# Designing a minibinder against 5-carboxymethyl-2-hydroxymuconate delta isomerase

The target is 5-carboxymethyl-2-hydroxymuconate delta isomerase from Alphaproteobacteria.

Target sequence: MPHFIVEYSGNLEDALDIGALCEVIRATAAGIDTFPMPGIRVRAFRADHWAIADGDPKHGFIDISIRLRAGRAPEVKQAAAAEVFEAVRAFVAPVMAQRSLALSLEMRDIDPDLSPKTGSIRDHL

Starting binder: SNMTPAEIRRRMRRTRGVLEDLEGVRQHLARSILESGPSERSKDLQRNEAAVMALRAGQRKRLRRLERELAQ

Predicted starting complex, target first:
Amino acid sequence: MPHFIVEYSGNLEDALDIGALCEVIRATAAGIDTFPMPGIRVRAFRADHWAIADGDPKHGFIDISIRLRAGRAPEVKQAAAAEVFEAVRAFVAPVMAQRSLALSLEMRDIDPDLSPKTGSIRDHL
Amino acid sequence: SNMTPAEIRRRMRRTRGVLEDLEGVRQHLARSILESGPSERSKDLQRNEAAVMALRAGQRKRLRRLERELAQ
């Protein structure tokens, strides 16, 4: 049940295909043993309002939150997070070379005692 | 690495899947470039496409490494 939540400043949509970014994340994650493919969920939310650093409107951000069930070793989680981050960094590198952009990523554990789930995605694979 | 041949083959299948998916992203961007015509938008989409091509190159390199490991 790995979730990838992308939050980004609306001023990036003229330079970056956000749908393509989401698919880069999904495809990359599907190639990593740490992320069970049937549970991968990627979504993006546009910030319509933002204020960054010194308040200059030229600045933009992309922030990625990974939520993954607890139980994996810290080094396994670190390697998986690093691989996703590197794929995103490489995808946005041309934009970052031309404009002010902050890129960040954090992985957090999902508490198994507080995370009921159900679904039918497996039936349609 | 200490992977078994079965584990290597599993990773190879996953890497091939990533390559196919990234080619789909590249093709989507290529279509969007054509539809947008000459413009600043088209230049930005070309940069997005180039980044996907670089990501695919990295996955091909991983696949070649796995192929060598399997042959040993």

All structures and outcomes here come from computational predictions of the interface, not from measurements.

## The second helix and its surroundings

Trial 1. Binder Leu55 rests against target Val24, Ala87 and Ala90, while binder Arg62 forms a salt bridge with target Glu83. What do Leu55Phe and Arg62Met do?

Result: The modelled interface deteriorates sharply, and no reliable binding pose emerges. The ring may be too bulky, or the salt bridge may matter. The starting design remains the parent sequence, the one on which replacements are made.

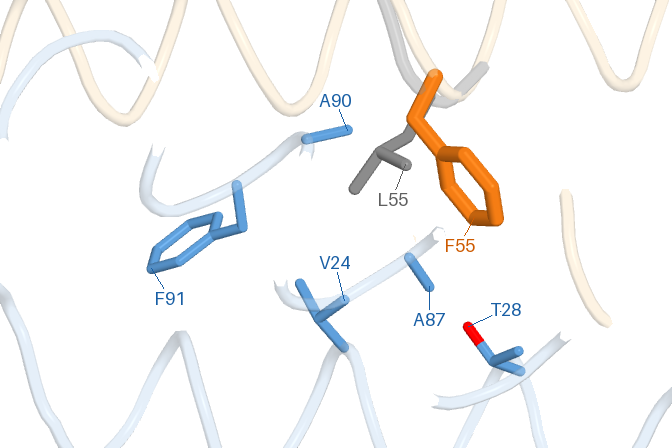
Leu55Phe near target Val24, Ala87 and Ala90, with the old side chain gray, the new one orange and target residues blue. Dashes in these pictures mark polar contacts in a single prediction; the text goes by what most predictions agree on, which may be fewer bonds.

Trial 2. Binder Asp44 touches target Ala15. Binder Asn48 hydrogen-bonds to the target backbone at Ala15 and Asp17 and lies against Leu16 and Phe91. How do Asp44His and Asn48Gln fare?

Result: Predicted affinity rises, and this becomes the parent sequence. Both positions keep their partners and some packing elsewhere is lost, so these contacts do not explain the gain. Removing a negative charge near target Asp14 and Asp17 may help.

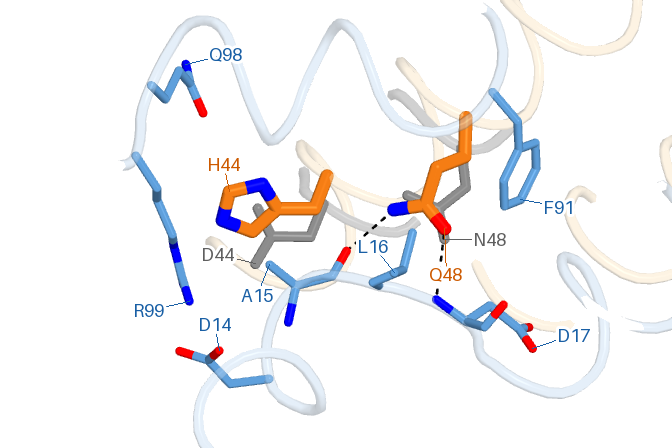
Asp44His and Asn48Gln beside target Ala15, Leu16, Asp17 and Phe91.

Trial 3. Binder Arg11 pairs with target Asp33, and binder His44 touches target Ala15. What follows from Arg11Ala and His44Tyr?

Result: Predicted affinity holds about level, and the parent sequence stays. The binder's Tyr44 additionally reaches target Val95, Gln98 and Arg99, but its Ala11 makes no steady contact and its Arg47 loses a hydrogen bond to target Gln98. Gains and losses may cancel.

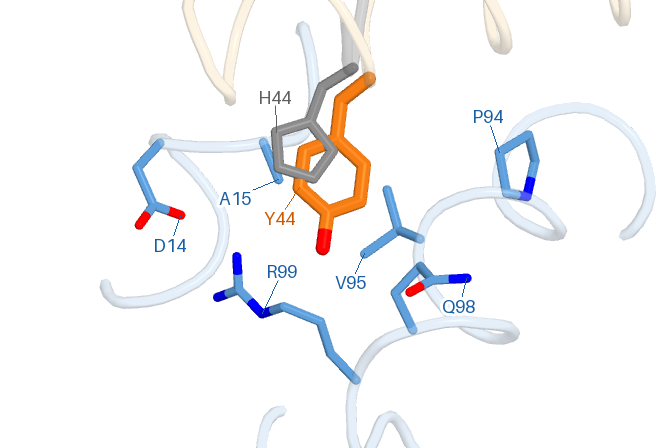
His44Tyr with target Ala15, Val95, Gln98 and Arg99.

Trial 4. Binder Arg47 contacts target Pro94 and Gln98, while binder Gln48 bonds to the target backbone. What happens with Arg47Lys and Gln48Arg?

Result: This is a far poorer predicted binder, with no dependable pose. An amide can both donate and accept hydrogen bonds, whereas arginine's longer side chain only donates, so position 48 is a plausible cause.

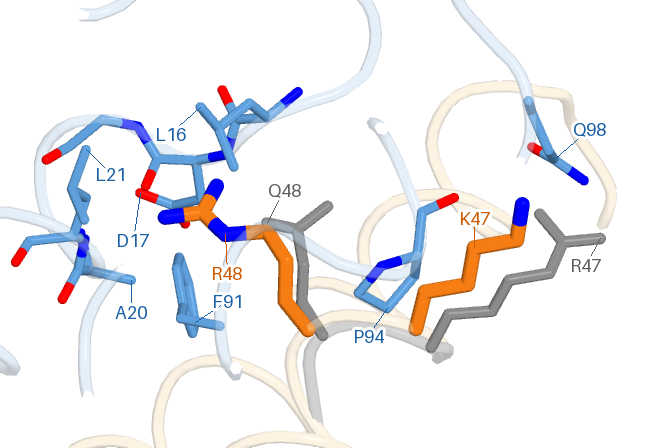
Arg47Lys and Gln48Arg laid onto the parent sequence's pose, near target Leu16, Asp17, Phe91 and Pro94.

Trial 5. Binder Arg41 hydrogen-bonds to the backbone of target Glu13, and binder Arg62 pairs with target Glu83. Where do Arg41His and Arg62Gln lead?

Result: Predicted affinity falls. Binder His41 bonds to the backbone of target Asp14, binder Gln62 has no steady partner, and binder Arg11 switches from target Asp33 to Glu83. Losing two positive charges beside acidic patches probably costs attraction.

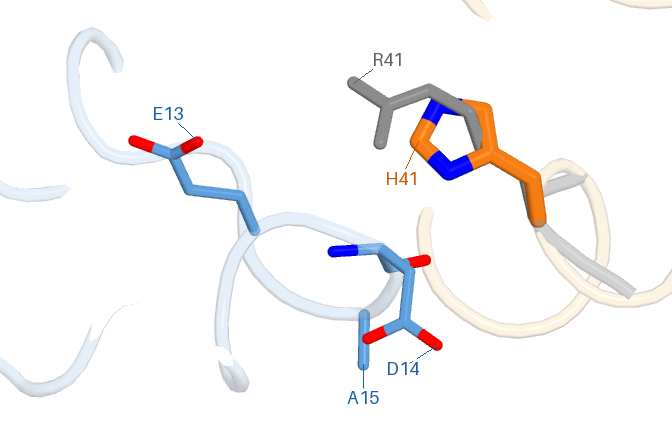
Arg41His beside target Glu13, Asp14 and Ala15.

## Charged edges and the hydrophobic middle

Trial 6. Binder Arg14 pairs with target Asp33. Binder Asp21 pairs with target Arg26, touches Ala27 and sits near the like-charged Glu23. What is the effect of Arg14Leu and Asp21Ala?

Result: Predicted affinity barely moves, and neither replacement is kept. Binder Leu14 meets target Gly31, and binder Ala21 still touches target Ala27. Two salt bridges disappear, perhaps offset by relief from the repulsion.

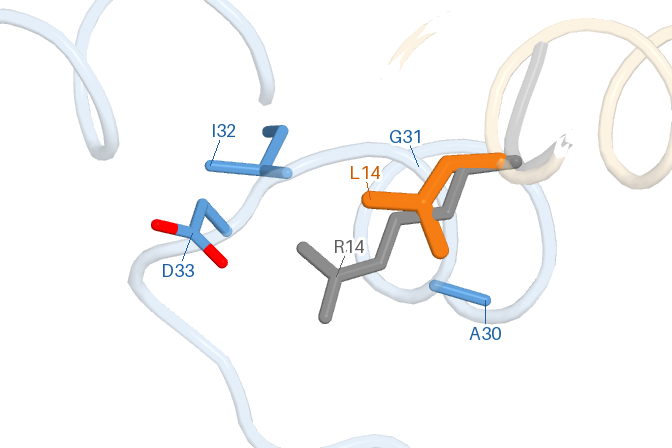
Arg14Leu near target Gly31 and Asp33.

Trial 7. Binder Leu22 lies against target Val24, and binder Val52 against target Phe91. How does the interface respond to Leu22Met and Val52Trp?

Result: The design is expected to be a much weaker binder and cannot be placed with confidence. Tryptophan probably overfills valine's space, although methionine may contribute.

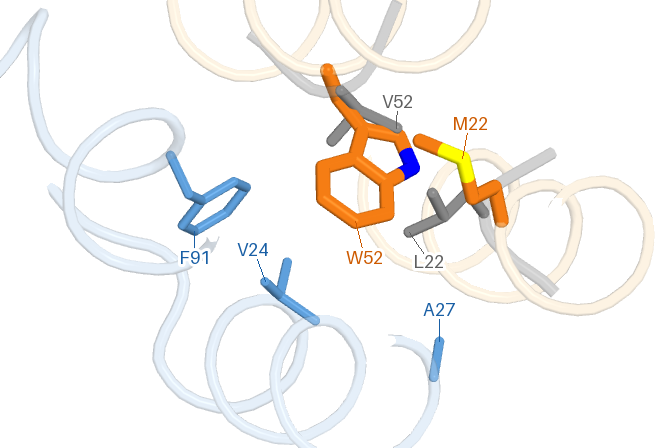
Leu22Met and Val52Trp with target Val24, Ala27 and Phe91.

Trial 8. Binder Arg14 pairs with target Asp33, and binder Arg47 contacts target Pro94 and Gln98. What about Arg14Asn with Arg47Asn?

Result: The variant is a comparable predicted binder, so the parent sequence stands. Binder Asn14 only grazes target Gly31 and Asp33, while binder Asn47 keeps just target Pro94. Neither arginine appears essential.

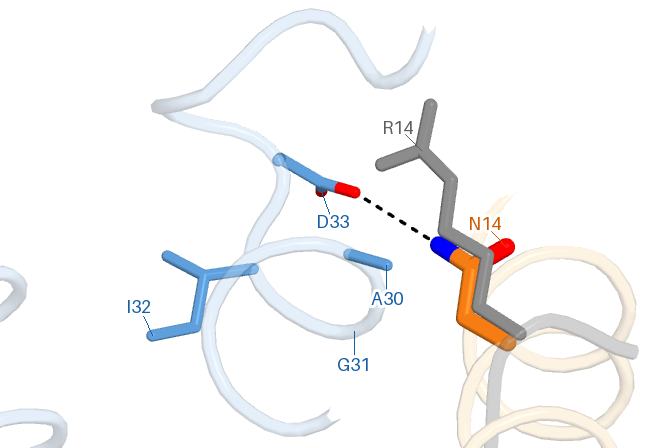
Arg14Asn near target Gly31 and Asp33.

Trial 9. Binder Arg11 pairs with target Asp33, and binder Arg41 bonds to the backbone of target Glu13. What do Arg11Leu and Arg41Asp bring?

Result: Predicted affinity falls steeply. Binder Leu11 scarcely reaches target Asp33, and binder Asp41 merely brushes target Asp14. Since trial 3 tolerates losing Arg11, the likelier cause is a negative charge facing the target's acidic Glu13 and Asp14.

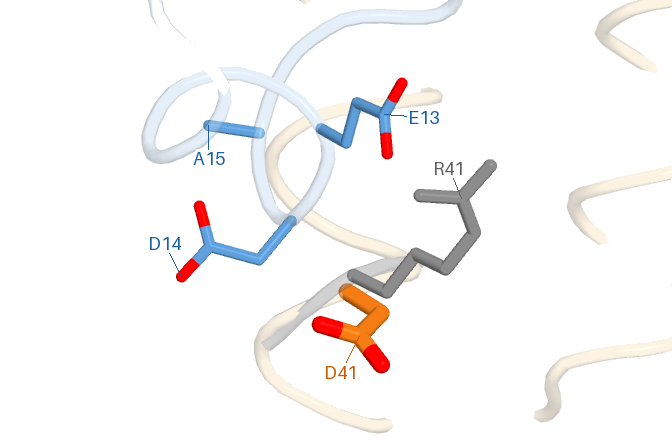
Arg41Asp beside target Glu13, Asp14 and Ala15.

Trial 10. Binder Val25 touches target Ala20 and Glu23, and binder Val52 touches target Phe91. How do Val25Thr and Val52Ile compare?

Result: Expected binding is much the same, and the pair is set aside. Binder Thr25 retains target Ala20, and binder Ile52 retains target Phe91. Both branch as valine does, which may preserve the fit.

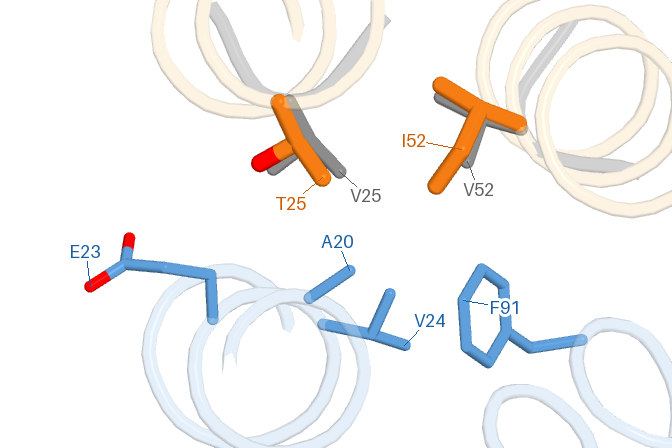
Val25Thr and Val52Ile with target Ala20, Glu23, Val24 and Phe91.

Trial 11. Binder Leu29 rests on target Asp17 and Ala20, and binder Arg47 contacts target Pro94 and Gln98. What comes of Leu29Phe and Arg47Ala?

Result: Predicted affinity is essentially unchanged, and the parent sequence stays. Binder Phe29 adds target Phe91, while binder Ala47 keeps only target Pro94. Extra packing may balance the hydrogen bonds lost at binder positions 41 and 47.

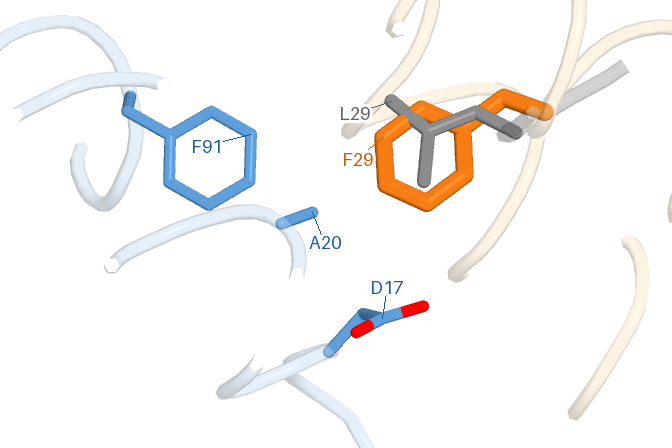
Leu29Phe near target Asp17, Ala20 and Phe91.

Trial 12. Binder Leu45 grazes target Asp17, and binder Leu55 sits against target Ala87. What happens with Leu45Asn and Leu55Phe?

Result: The modelled interface deteriorates greatly, leaving the pose uncertain. Both trials containing Phe55 end this way, suggesting crowding against the target's helices, though neither tests it alone.

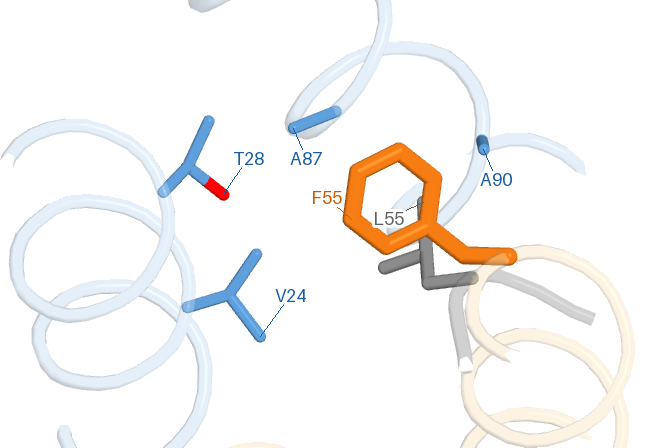
Leu55Phe with target Val24, Thr28, Ala87 and Ala90.

Trial 13. Binder Arg14 and Asp21 form salt bridges with target Asp33 and Arg26, respectively. How do Arg14Ala and Asp21Glu fare?

Result: A much weaker binder is expected. Binder Ala14 touches target Gly31, and binder Glu21 keeps target Arg26 and Ala27, but binder Arg11, Val18 and Arg47 each lose a contact. Trials 6 and 8 tolerate losing Arg14, so the longer glutamate may be shifting the binder.

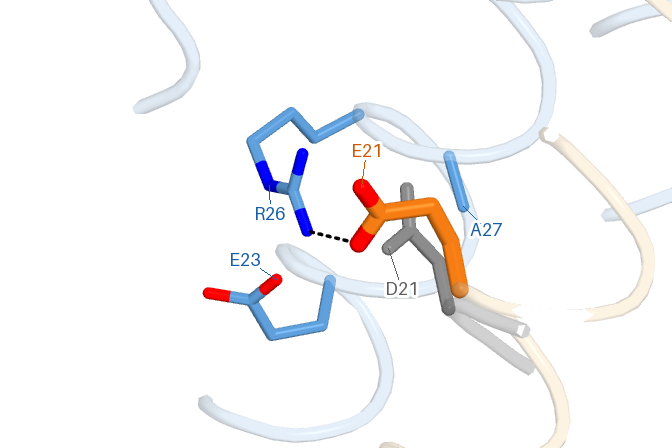
Asp21Glu beside target Glu23, Arg26 and Ala27.

## Around the target's Pro94 and Gly31

Trial 14. Binder Arg47 touches target Pro94 and hydrogen-bonds to Gln98, while binder Gln59 hardly reaches target Glu83. What do Arg47Glu and Gln59Trp do?

Result: The modelled interface improves, and both replacements enter the parent sequence. Binder Glu47 keeps target Pro94 without the hydrogen bond, and binder Trp59 lies across target Thr28 and Gly31. Glycine leaves backbone exposed, which may suit a broad ring, although neither replacement is tested alone.

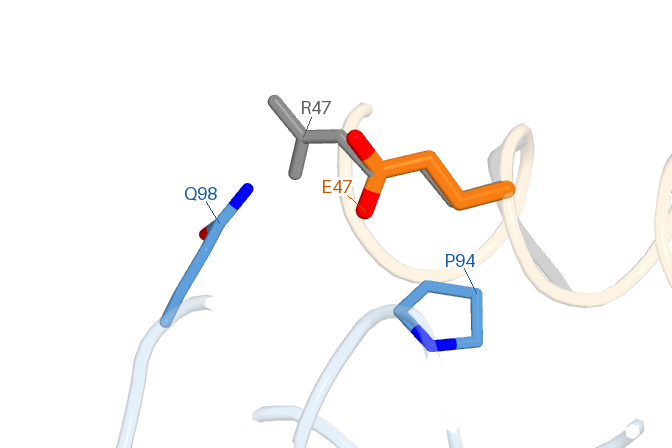
Arg47Glu near target Pro94 and Gln98.

Trial 15. Binder His44 touches target Ala15, and binder Leu55 touches target Ala87. Where do His44Arg and Leu55Ile lead?

Result: Predicted affinity stays similar, and neither is carried forward. Binder Arg44 keeps target Ala15, while binder Ile55 shifts to target Ala90 and Phe91. An aliphatic side chain of leucine's size seems to suffice.

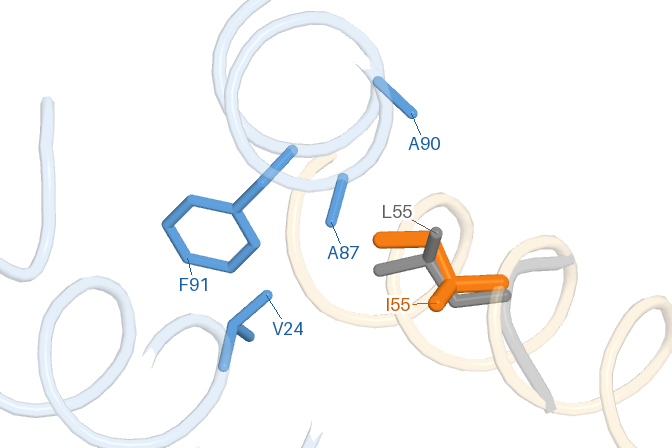
Leu55Ile with target Val24, Ala87, Ala90 and Phe91.

Trial 16. Binder Leu19 has no steady target partner, and binder Trp59 covers target Thr28 and Gly31. What follows from Leu19Ile and Trp59Tyr?

Result: This is about as good a predicted binder, so the parent sequence remains. Binder Ile19 still lacks a partner, while binder Tyr59 hydrogen-bonds to target Glu83, possibly compensating for the lost packing.

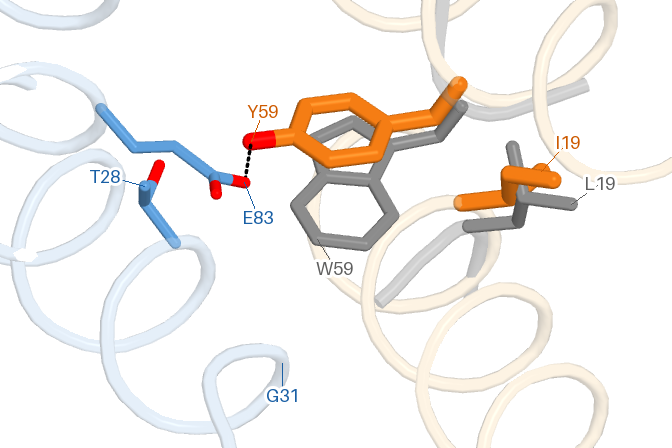
Leu19Ile and Trp59Tyr with target Thr28, Gly31 and Glu83.

Trial 17. Binder Arg14 contacts target Gly31 and Asp33, and binder Leu29 rests on target Asp17 and Ala20. What is the effect of Arg14Tyr and Leu29Asn?

Result: Predicted affinity falls a long way. Binder Tyr14 keeps target Gly31, and binder Arg10 picks up target Asp33, but binder Asn29 only skims leucine's former partners. Because trial 11 tolerates phenylalanine there, lost hydrophobic packing is the likelier explanation.

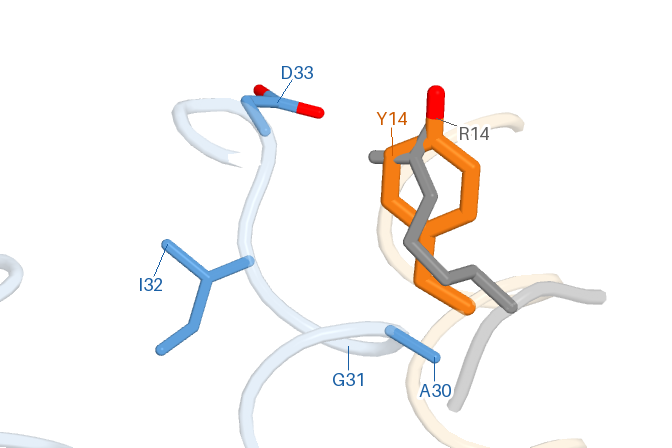
Arg14Tyr near target Gly31 and Asp33.

Trial 18. Binder Val18 sits against target Ala27, and binder Glu47 against target Pro94. How does the interface respond to Val18Phe and Glu47Tyr?

Result: The variant is a far poorer predicted binder, without a trustworthy pose. Position 47 accommodates several side chains, so suspicion falls on a large ring crowding the helices at position 18.

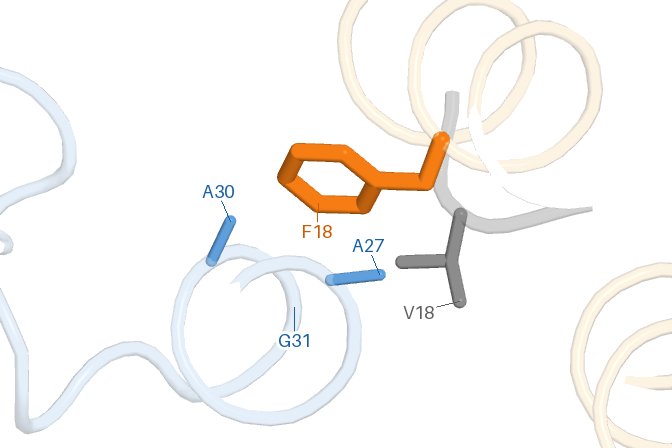
Val18Phe beside target Ala27, Ala30 and Gly31.

## The whole interface

The best design comes from trial 14 and carries Asp44His, Arg47Glu, Asn48Gln and Gln59Trp. It is expected to be a much stronger binder than the starting design, and its interface is modelled with confidence.

Final binder: SNMTPAEIRRRMRRTRGVLEDLEGVRQHLARSILESGPSERSKHLQEQEAAVMALRAGWRKRLRRLERELAQ

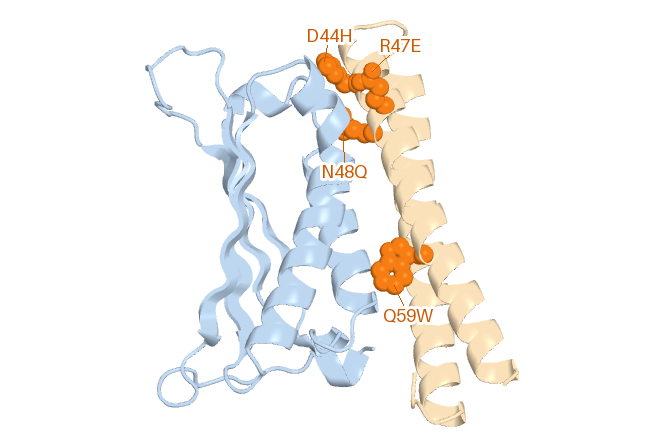
The final complex, with the target pale blue, the binder pale orange and side chains that differ from the start as orange spheres.

What does this target want from a binder? Replacements come in pairs, so each preference is an inference. The predictions favor a hydrophobic middle of moderate bulk. Binder Val18, Leu22, Val25 and Leu29 follow the target helix bearing Ala20, Val24 and Ala27, while binder Ala51, Val52 and Leu55 cover target Phe91 and Ala87.

Around that middle, they favor glutamine at binder position 48 for the backbone of target Ala15 and Asp17, and tryptophan or tyrosine at position 59. They also favor keeping binder Arg41 and Arg62 near target Glu13 and Glu83. Binder positions 14, 44 and 47 allow more variety.

On the binder, the predictions argue against large rings at 18, 52 and 55, arginine at 48, aspartate at 41, glutamate at 21 and asparagine at 29.